# Side-chain preferences of a nanobody modelled against a bacterial acylphosphatase

The surface covered by the binder in this study lay mainly on the β-strands of a bacterial acylphosphatase, with a neighbouring helix and a loop at its borders. It mixed aliphatic side chains with polar and charged ones. The binder was a nanobody (VHH) of 125 residues.

Target sequence: MEDNTKIKVIISGRVQGVFYRAHTKDEADRLDIKGYVKNLPNGCVEAVFQGQAKAVSQMTDWCRKGPGAARVDHVLAEKIKKLSEYKDFEIRY

Starting nanobody sequence: QVQLQESGGGLVQAGGSLRLSCAASGGTSRLILMGWFRQAPGKEREFVAASFWRIDGTYYADSVRGRFTISRDNAKNTVYLEMNSLKPEDTAVYYCAANTPTFFFLSDPSEYNFWGQGTQVTVSS

In silico complex, binder last:
Amino acid sequence: MEDNTKIKVIISGRVQGVFYRAHTKDEADRLDIKGYVKNLPNGCVEAVFQGQAKAVSQMTDWCRKGPGAARVDHVLAEKIKKLSEYKDFEIRY
Amino acid sequence: QVQLQESGGGLVQAGGSLRLSCAASGGTSRLILMGWFRQAPGKEREFVAASFWRIDGTYYADSVRGRFTISRDNAKNTVYLEMNSLKPEDTAVYYCAANTPTFFFLSDPSEYNFWGQGTQVTVSS
């Protein structure tokens, strides 16, 4: 099943304190994406997206815009080869 | 236009160490990430390590994690790769690479805008 993938993204910009994580969870749930989203101490948002390749691509496209209050400067992505299985999408603190 | 110059390559015995440097010049204020790729003869260029330029964050290929350390000195516009416990399979030309786009896959060389000329690392057994 070549269309199942898992990626880690780091989103930089004005992305904390703007409901980025909450909107990310809403979008991930709509796309049936598993994983997590959390704030990092350096001001970035980190997320892992596990799902069908098309859905994960749509999720990363959404991340480039984010919610209206956010200013997304950069999205760095990396494919994850290690198989931790996520059962849902959660906001981590 | 950002220009990258590598140095520090050479010949070393297995188990040894080398330190590579990559000096950046021109327009460096817009850099997001700098890092290293390598290419062995007959193989595709593969990701080694990268560091965010202005904030904390480092990334490593699985094959080098725990053996290689990337660091930076922003005052000198320079990124370093400390290579320890070197193995013959680490033999390659090492390229410095840098990026400014708003979205990119870390391990995809086609998404990097700036490249150095490369420095040879040869690890003998």

All structures were computed, and every effect on binding was judged from how a structure prediction model scored the interface, with nothing measured. In each round a script made one mutation in the incumbent, the best design up to that point, and the mutant was compared with it. Residues are numbered sequentially along each chain, so the nanobody positions do not follow an antibody numbering scheme.

## CDR3 positions

Round 1 introduced F105W in CDR3, and the mutant scored above the starting design. With Phe105, the nanobody could not be placed on the target with confidence. With Trp105 it could, and the new side chain lay against target residues Ile7, Ala77, Glu78 and Lys79. The broad indole ring probably suited this patch because it can cover both small hydrophobic groups and the aliphatic stems of charged residues. The mutant became the incumbent.

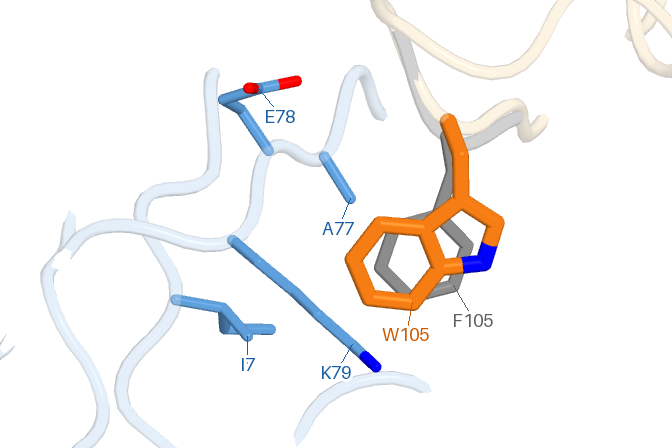
F105W, with the old side chain in gray, the new one in orange and target residues Ile7, Ala77, Glu78 and Lys79 in blue. Throughout, dashed lines are the polar contacts of just the one model drawn; only those that persist from model to model count as bonds in the text.

In round 2, E111D strengthened predicted binding and was carried forward. Neither glutamate nor aspartate at this CDR3 position made a consistent contact with the target. The mutation kept the negative charge and shortened the side chain by one methylene group. An effect on the conformation of the loop was possible, but the contacts offered no explanation.

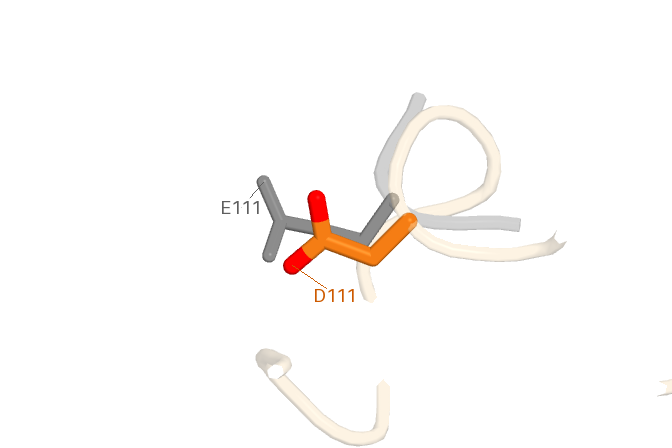
E111D, with no target residue near enough to be shown.

## The CDR2 and CDR1 flank

The modelled interface deteriorated with Y59L in round 3. Tyr59 of CDR2 had rested on the target's Leu76, whereas leucine only grazed it. Although both side chains can pack against a hydrophobic partner, the shorter one apparently lacked the reach and flat face of the ring. Tyr59 was retained.

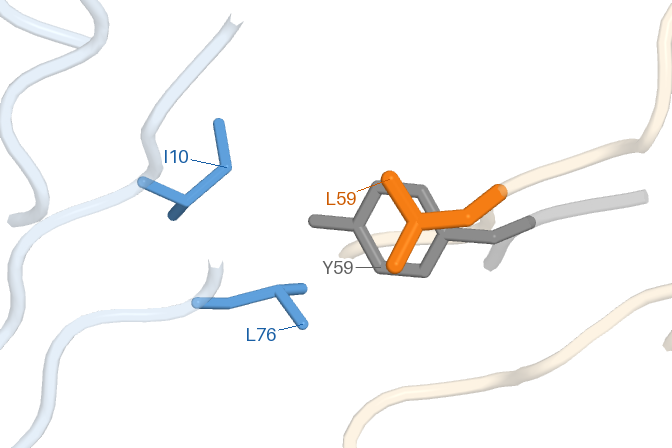
Y59L beside target residues Ile10 and Leu76.

Round 4 tested I55V, also in CDR2, which scored below the incumbent. Ile55 had made only glancing contact with the target's Asn42 and Cys44. Valine packed more definitely against Asn42 but no longer reached Cys44. Closer contact with a single residue therefore did not amount to a better interface, and the mutation was dropped.

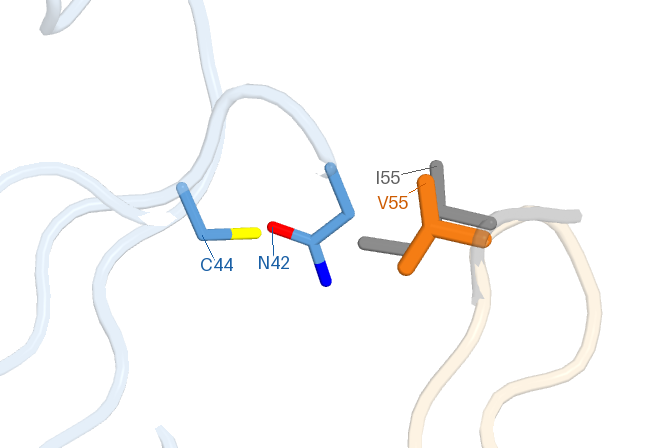
I55V beside target residues Asn42 and Cys44.

Predicted binding was weaker after L31I in round 5. This CDR1 position had no lasting contact with the target as either leucine or isoleucine, so the contacts did not account for the loss. Moving the branch point closer to the backbone may have affected the shape of the loop. Leu31 stayed.

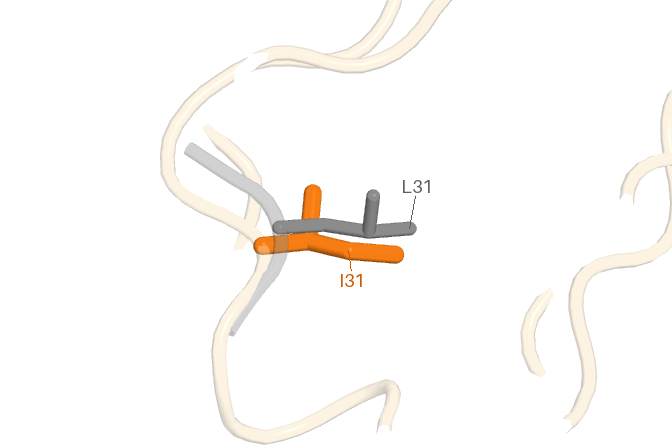
L31I, with no target residue within drawing range.

R54K, in round 6, scored about level with the incumbent and was not adopted. Neither basic residue engaged the target steadily from this CDR2 position. Elsewhere, the nanobody's Trp105 lost its packing against the target's Lys79, which suggested that this particular contact could lapse at little cost.

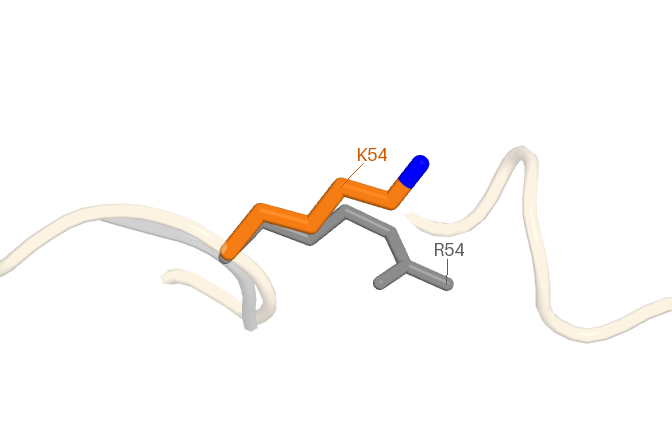
R54K, shown without target residues because none lay close by.

Round 7 brought D56E, and predicted binding was essentially unchanged. Asp56 of CDR2 formed a backbone hydrogen bond to the target's loop residue Asn42, and glutamate preserved it. The interaction appeared to tolerate a longer side chain without benefiting from it, so Asp56 remained.

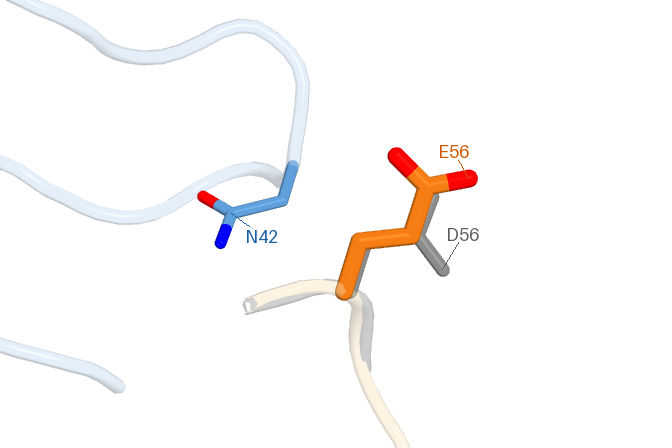
D56E next to the target's Asn42.

## Packing on the target's strand and helix

With L106H in round 8, the modelled interface deteriorated sharply. Leu106 of CDR3 had packed against the target's Leu76 and Glu78 while its main chain hydrogen-bonded to that of Ala77. The histidine mutant no longer had a reliably predicted binding position. A polar imidazole was probably a poor replacement for an aliphatic group lying on Leu76, and the poorer fit may also have disturbed the backbone pairing. The incumbent was kept.

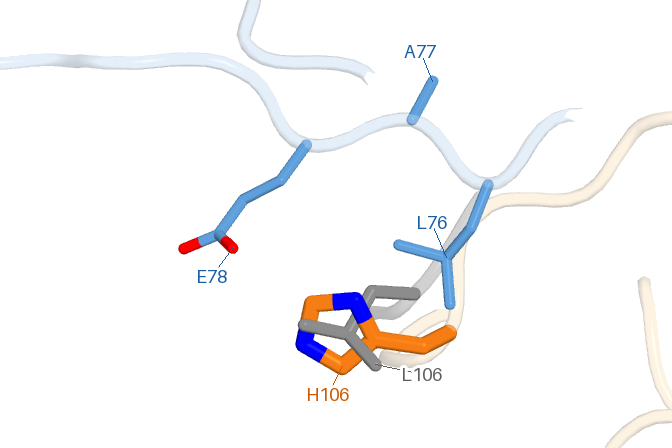
L106H with target residues Leu76, Ala77 and Glu78.

F103L scored far below the incumbent in round 9 and was discarded. Phe103 of CDR3 had bridged Thr60 and Arg64 of the target's helix and Val75 and Ala77 of its strand. Leucine kept the contacts with Thr60, Arg64 and Val75 but lost Ala77, and the nanobody's Trp105 again came away from Lys79. Because that last change had been harmless in round 6, the likelier cause was that leucine filled the space between helix and strand less completely than the aromatic ring.

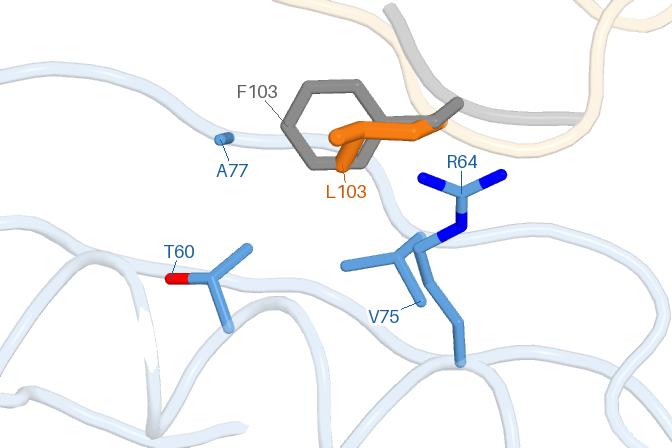
F103L among target residues Thr60, Arg64, Val75 and Ala77.

## CDR2 and the adjoining stretch of CDR3

In round 10, I55Y weakened predicted binding. The tyrosine packed against the target's Ser12 and gave up the light contacts that isoleucine had made with Asn42 and Cys44. A larger side chain thus found a different partner but did not improve on the original, just as a smaller one had not. Ile55 was left in place.

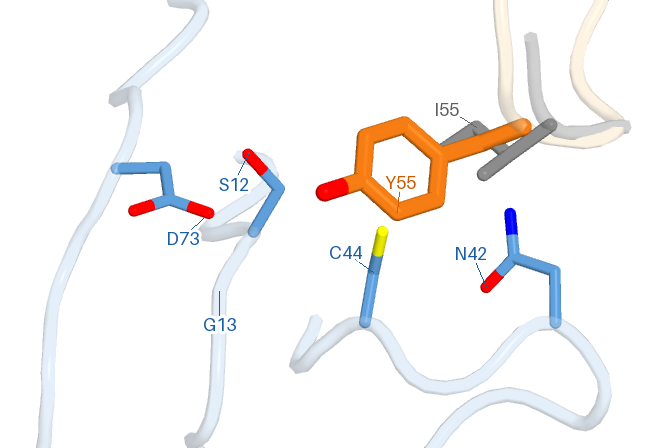
I55Y near target residues Ser12, Gly13, Asn42, Cys44 and Asp73.

Round 11 applied Y59D, and predicted binding was much weaker. Whereas Tyr59 had packed on the target's Leu76, the aspartate mutant could not be positioned with confidence at all. A short carboxylate offers little cover to a hydrophobic residue, and it may also have been repelled by the target's nearby Glu78. Together with Y59L, the result suggested that both size and nonpolar surface mattered here. The mutation was rejected.

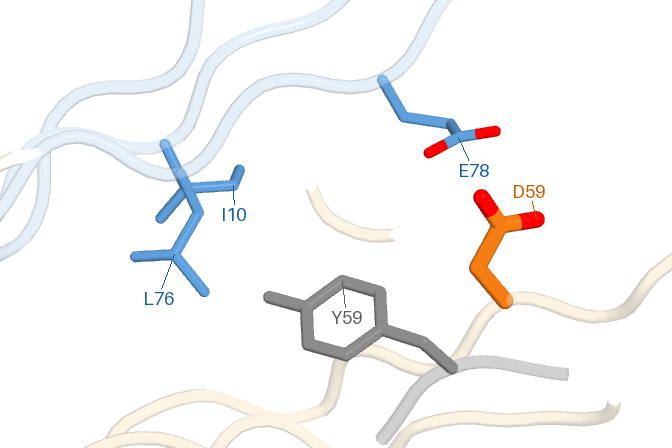
Y59D with target residues Ile10, Leu76 and Glu78.

The modelled interface improved greatly with P101K in round 12, and the mutant became the incumbent. Proline and lysine at this CDR3 position both merely brushed the target's His74, so no new contact explained the gain. Removing proline frees the backbone and restores an amide hydrogen, which may have helped the following residues settle against the target's strand. The round could not separate such an effect from that of the added positive charge.

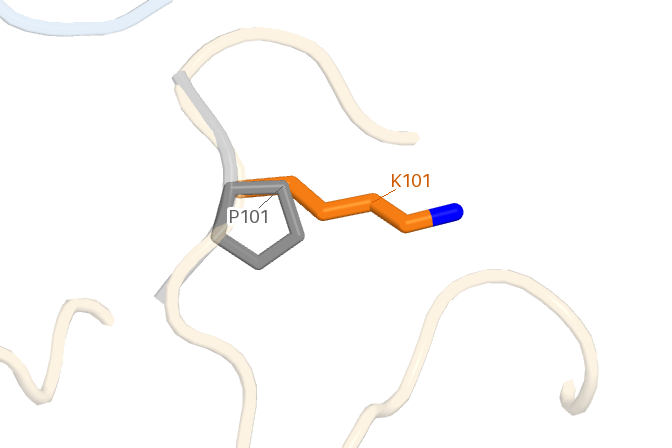
P101K, with no target residue sufficiently close to appear.

D56N made no appreciable difference to predicted binding in round 13 and was not kept. Asparagine maintained the backbone hydrogen bond to the target's Asn42, as aspartate and glutamate had. Neither the charge nor the exact length of this side chain seemed important.

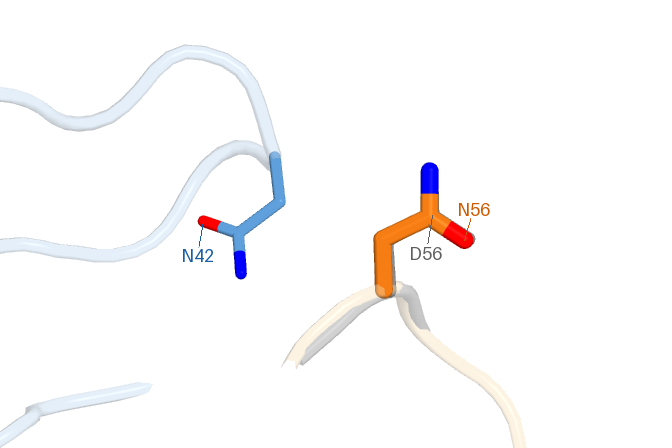
D56N alongside the target's Asn42.

Round 14 tested I55N, which scored below the incumbent. Ile55 now lightly touched the target's Ser12, Asn42 and Cys44, and asparagine touched the same residues just as lightly. The contacts therefore did not explain the loss. With valine, tyrosine and asparagine all faring worse, the position may have favored isoleucine's particular combination of size and hydrophobicity, and it was left unchanged.

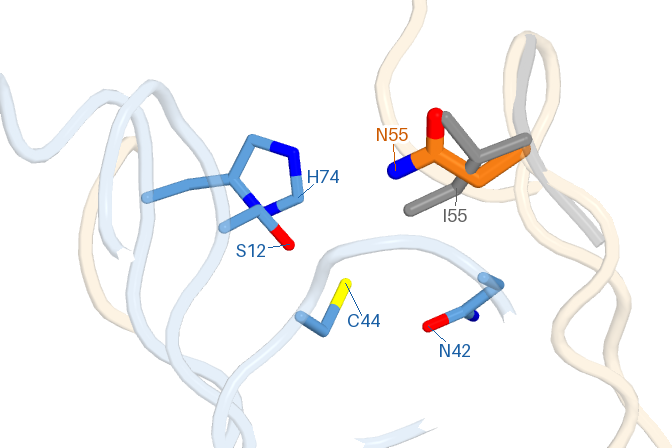
I55N near target residues Ser12, Asn42, Cys44 and His74.

## The CDR3 main chain and surrounding positions

Predicted binding weakened with T102I in round 15. Both threonine and isoleucine formed a main-chain hydrogen bond with the backbone of the target's Val75, so the pairing itself survived. The mutation replaced a hydroxyl with a larger nonpolar group close to the target's Arg64, Asp73 and His74. Those polar surroundings may have suited threonine better, although no lost contact showed this. Thr102 was retained.

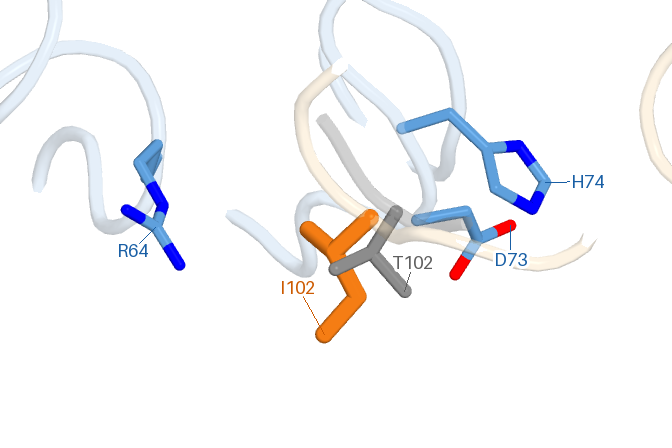
T102I with target residues Arg64, Asp73 and His74.

In round 16, F104H scored on a par with the incumbent. Like Phe104, histidine paired through its backbone with the target's Val75 and Ala77 and packed on Leu76. It also added a hydrogen bond to the target's His74, while the nanobody's Leu33 came into contact with Leu76. These additions brought no net gain, perhaps because they only offset the lower hydrophobicity of the ring. Phe104 stayed in the design.

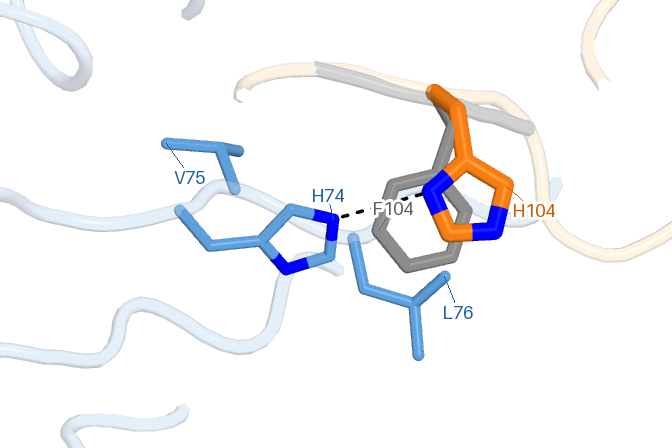
F104H beside target residues His74, Val75 and Leu76.

W53I left predicted binding much as it was in round 17. Neither side chain at this CDR2 position held a steady contact with the target, consistent with the large ring being dispensable for the interface. The mutation was not carried forward.

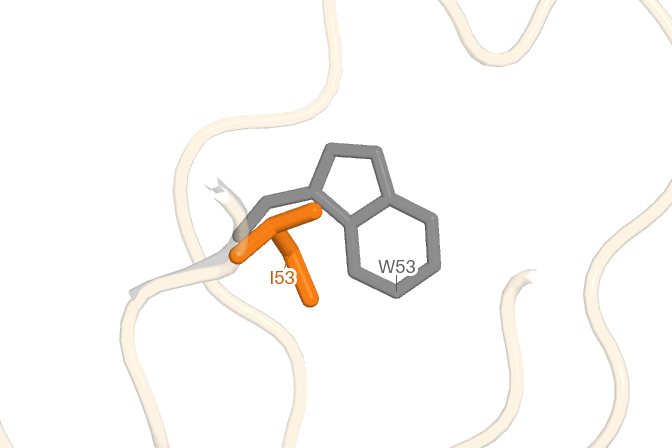
W53I, with no target residue close enough for display.

Round 18 introduced N99I, and the modelled interface improved. This position near the start of CDR3 had no persistent target contact before or after, so the reason was not evident from the interface. A hydrophobic, β-branched residue may have supported the loop from within the nanobody. The mutant replaced the incumbent.

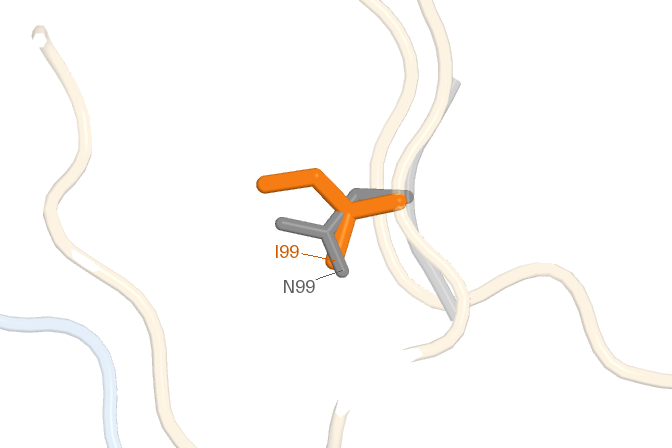
N99I, with no target residue in the immediate vicinity.

W105K, in round 19, scored far below the incumbent and was rejected. Trp105 had covered the target's Ile7, Ala77, Glu78 and Lys79, whereas lysine only skimmed Ala77 and Glu78. The nanobody's Leu106 and Ser107 gained hydrogen bonds to Glu78, but these did not compensate. Since tryptophan had also outscored phenylalanine, this patch appeared to reward a broad ring more than a positive charge placed near Glu78.

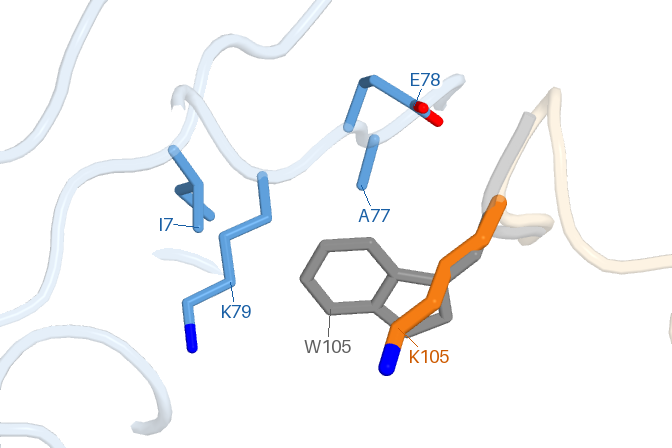
W105K with target residues Ile7, Ala77, Glu78 and Lys79.

## The resulting complex

The best design was the one from round 18, which combined F105W, E111D, P101K and N99I, all in CDR3. It scored far above the starting nanobody, and its interface was predicted with confidence.

Final nanobody sequence: QVQLQESGGGLVQAGGSLRLSCAASGGTSRLILMGWFRQAPGKEREFVAASFWRIDGTYYADSVRGRFTISRDNAKNTVYLEMNSLKPEDTAVYYCAAITKTFFWLSDPSDYNFWGQGTQVTVSS

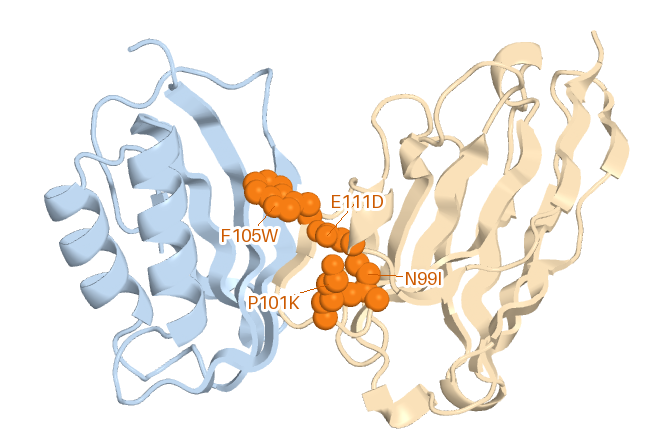
The final complex, with the target in pale blue, the nanobody in pale orange and the side chains that differ from the start as orange spheres.

## What the target favored

The predictions favored a CDR3 that ran along the target's strand from His74 to Lys79, with the main chain of nanobody residues Thr102, Phe104 and Leu106 hydrogen-bonded to the backbone of Val75 and Ala77. Along this segment they preferred a small polar threonine at 102, an aromatic ring between helix and strand at 103, a broad tryptophan over Ile7 and its neighbours at 105, and an aliphatic leucine at 106. Position 104 accepted either phenylalanine or histidine.

The other loops completed the modelled interface. The nanobody's Tyr59 packed on the target's Leu76, where its ring was preferred to both alternatives. Its Phe52 lay on Ile10, His74 and Leu76, and its Ile32 on His74, although neither was varied. Isoleucine was favored at 55, while position 56 kept its hydrogen bond to Asn42 as aspartate, glutamate or asparagine. Lys101, Ile99, Asp111 and Leu31 were also preferred despite little or no target contact, possibly through their influence on loop shape.

The changes most strongly disfavored were a smaller aliphatic residue at 103 and polar or charged replacements at 59, 105 and 106. In these predictions, extra hydrogen bonds did not make up for lost packing, and the target was best served by close nonpolar cover on both sides of the paired backbone.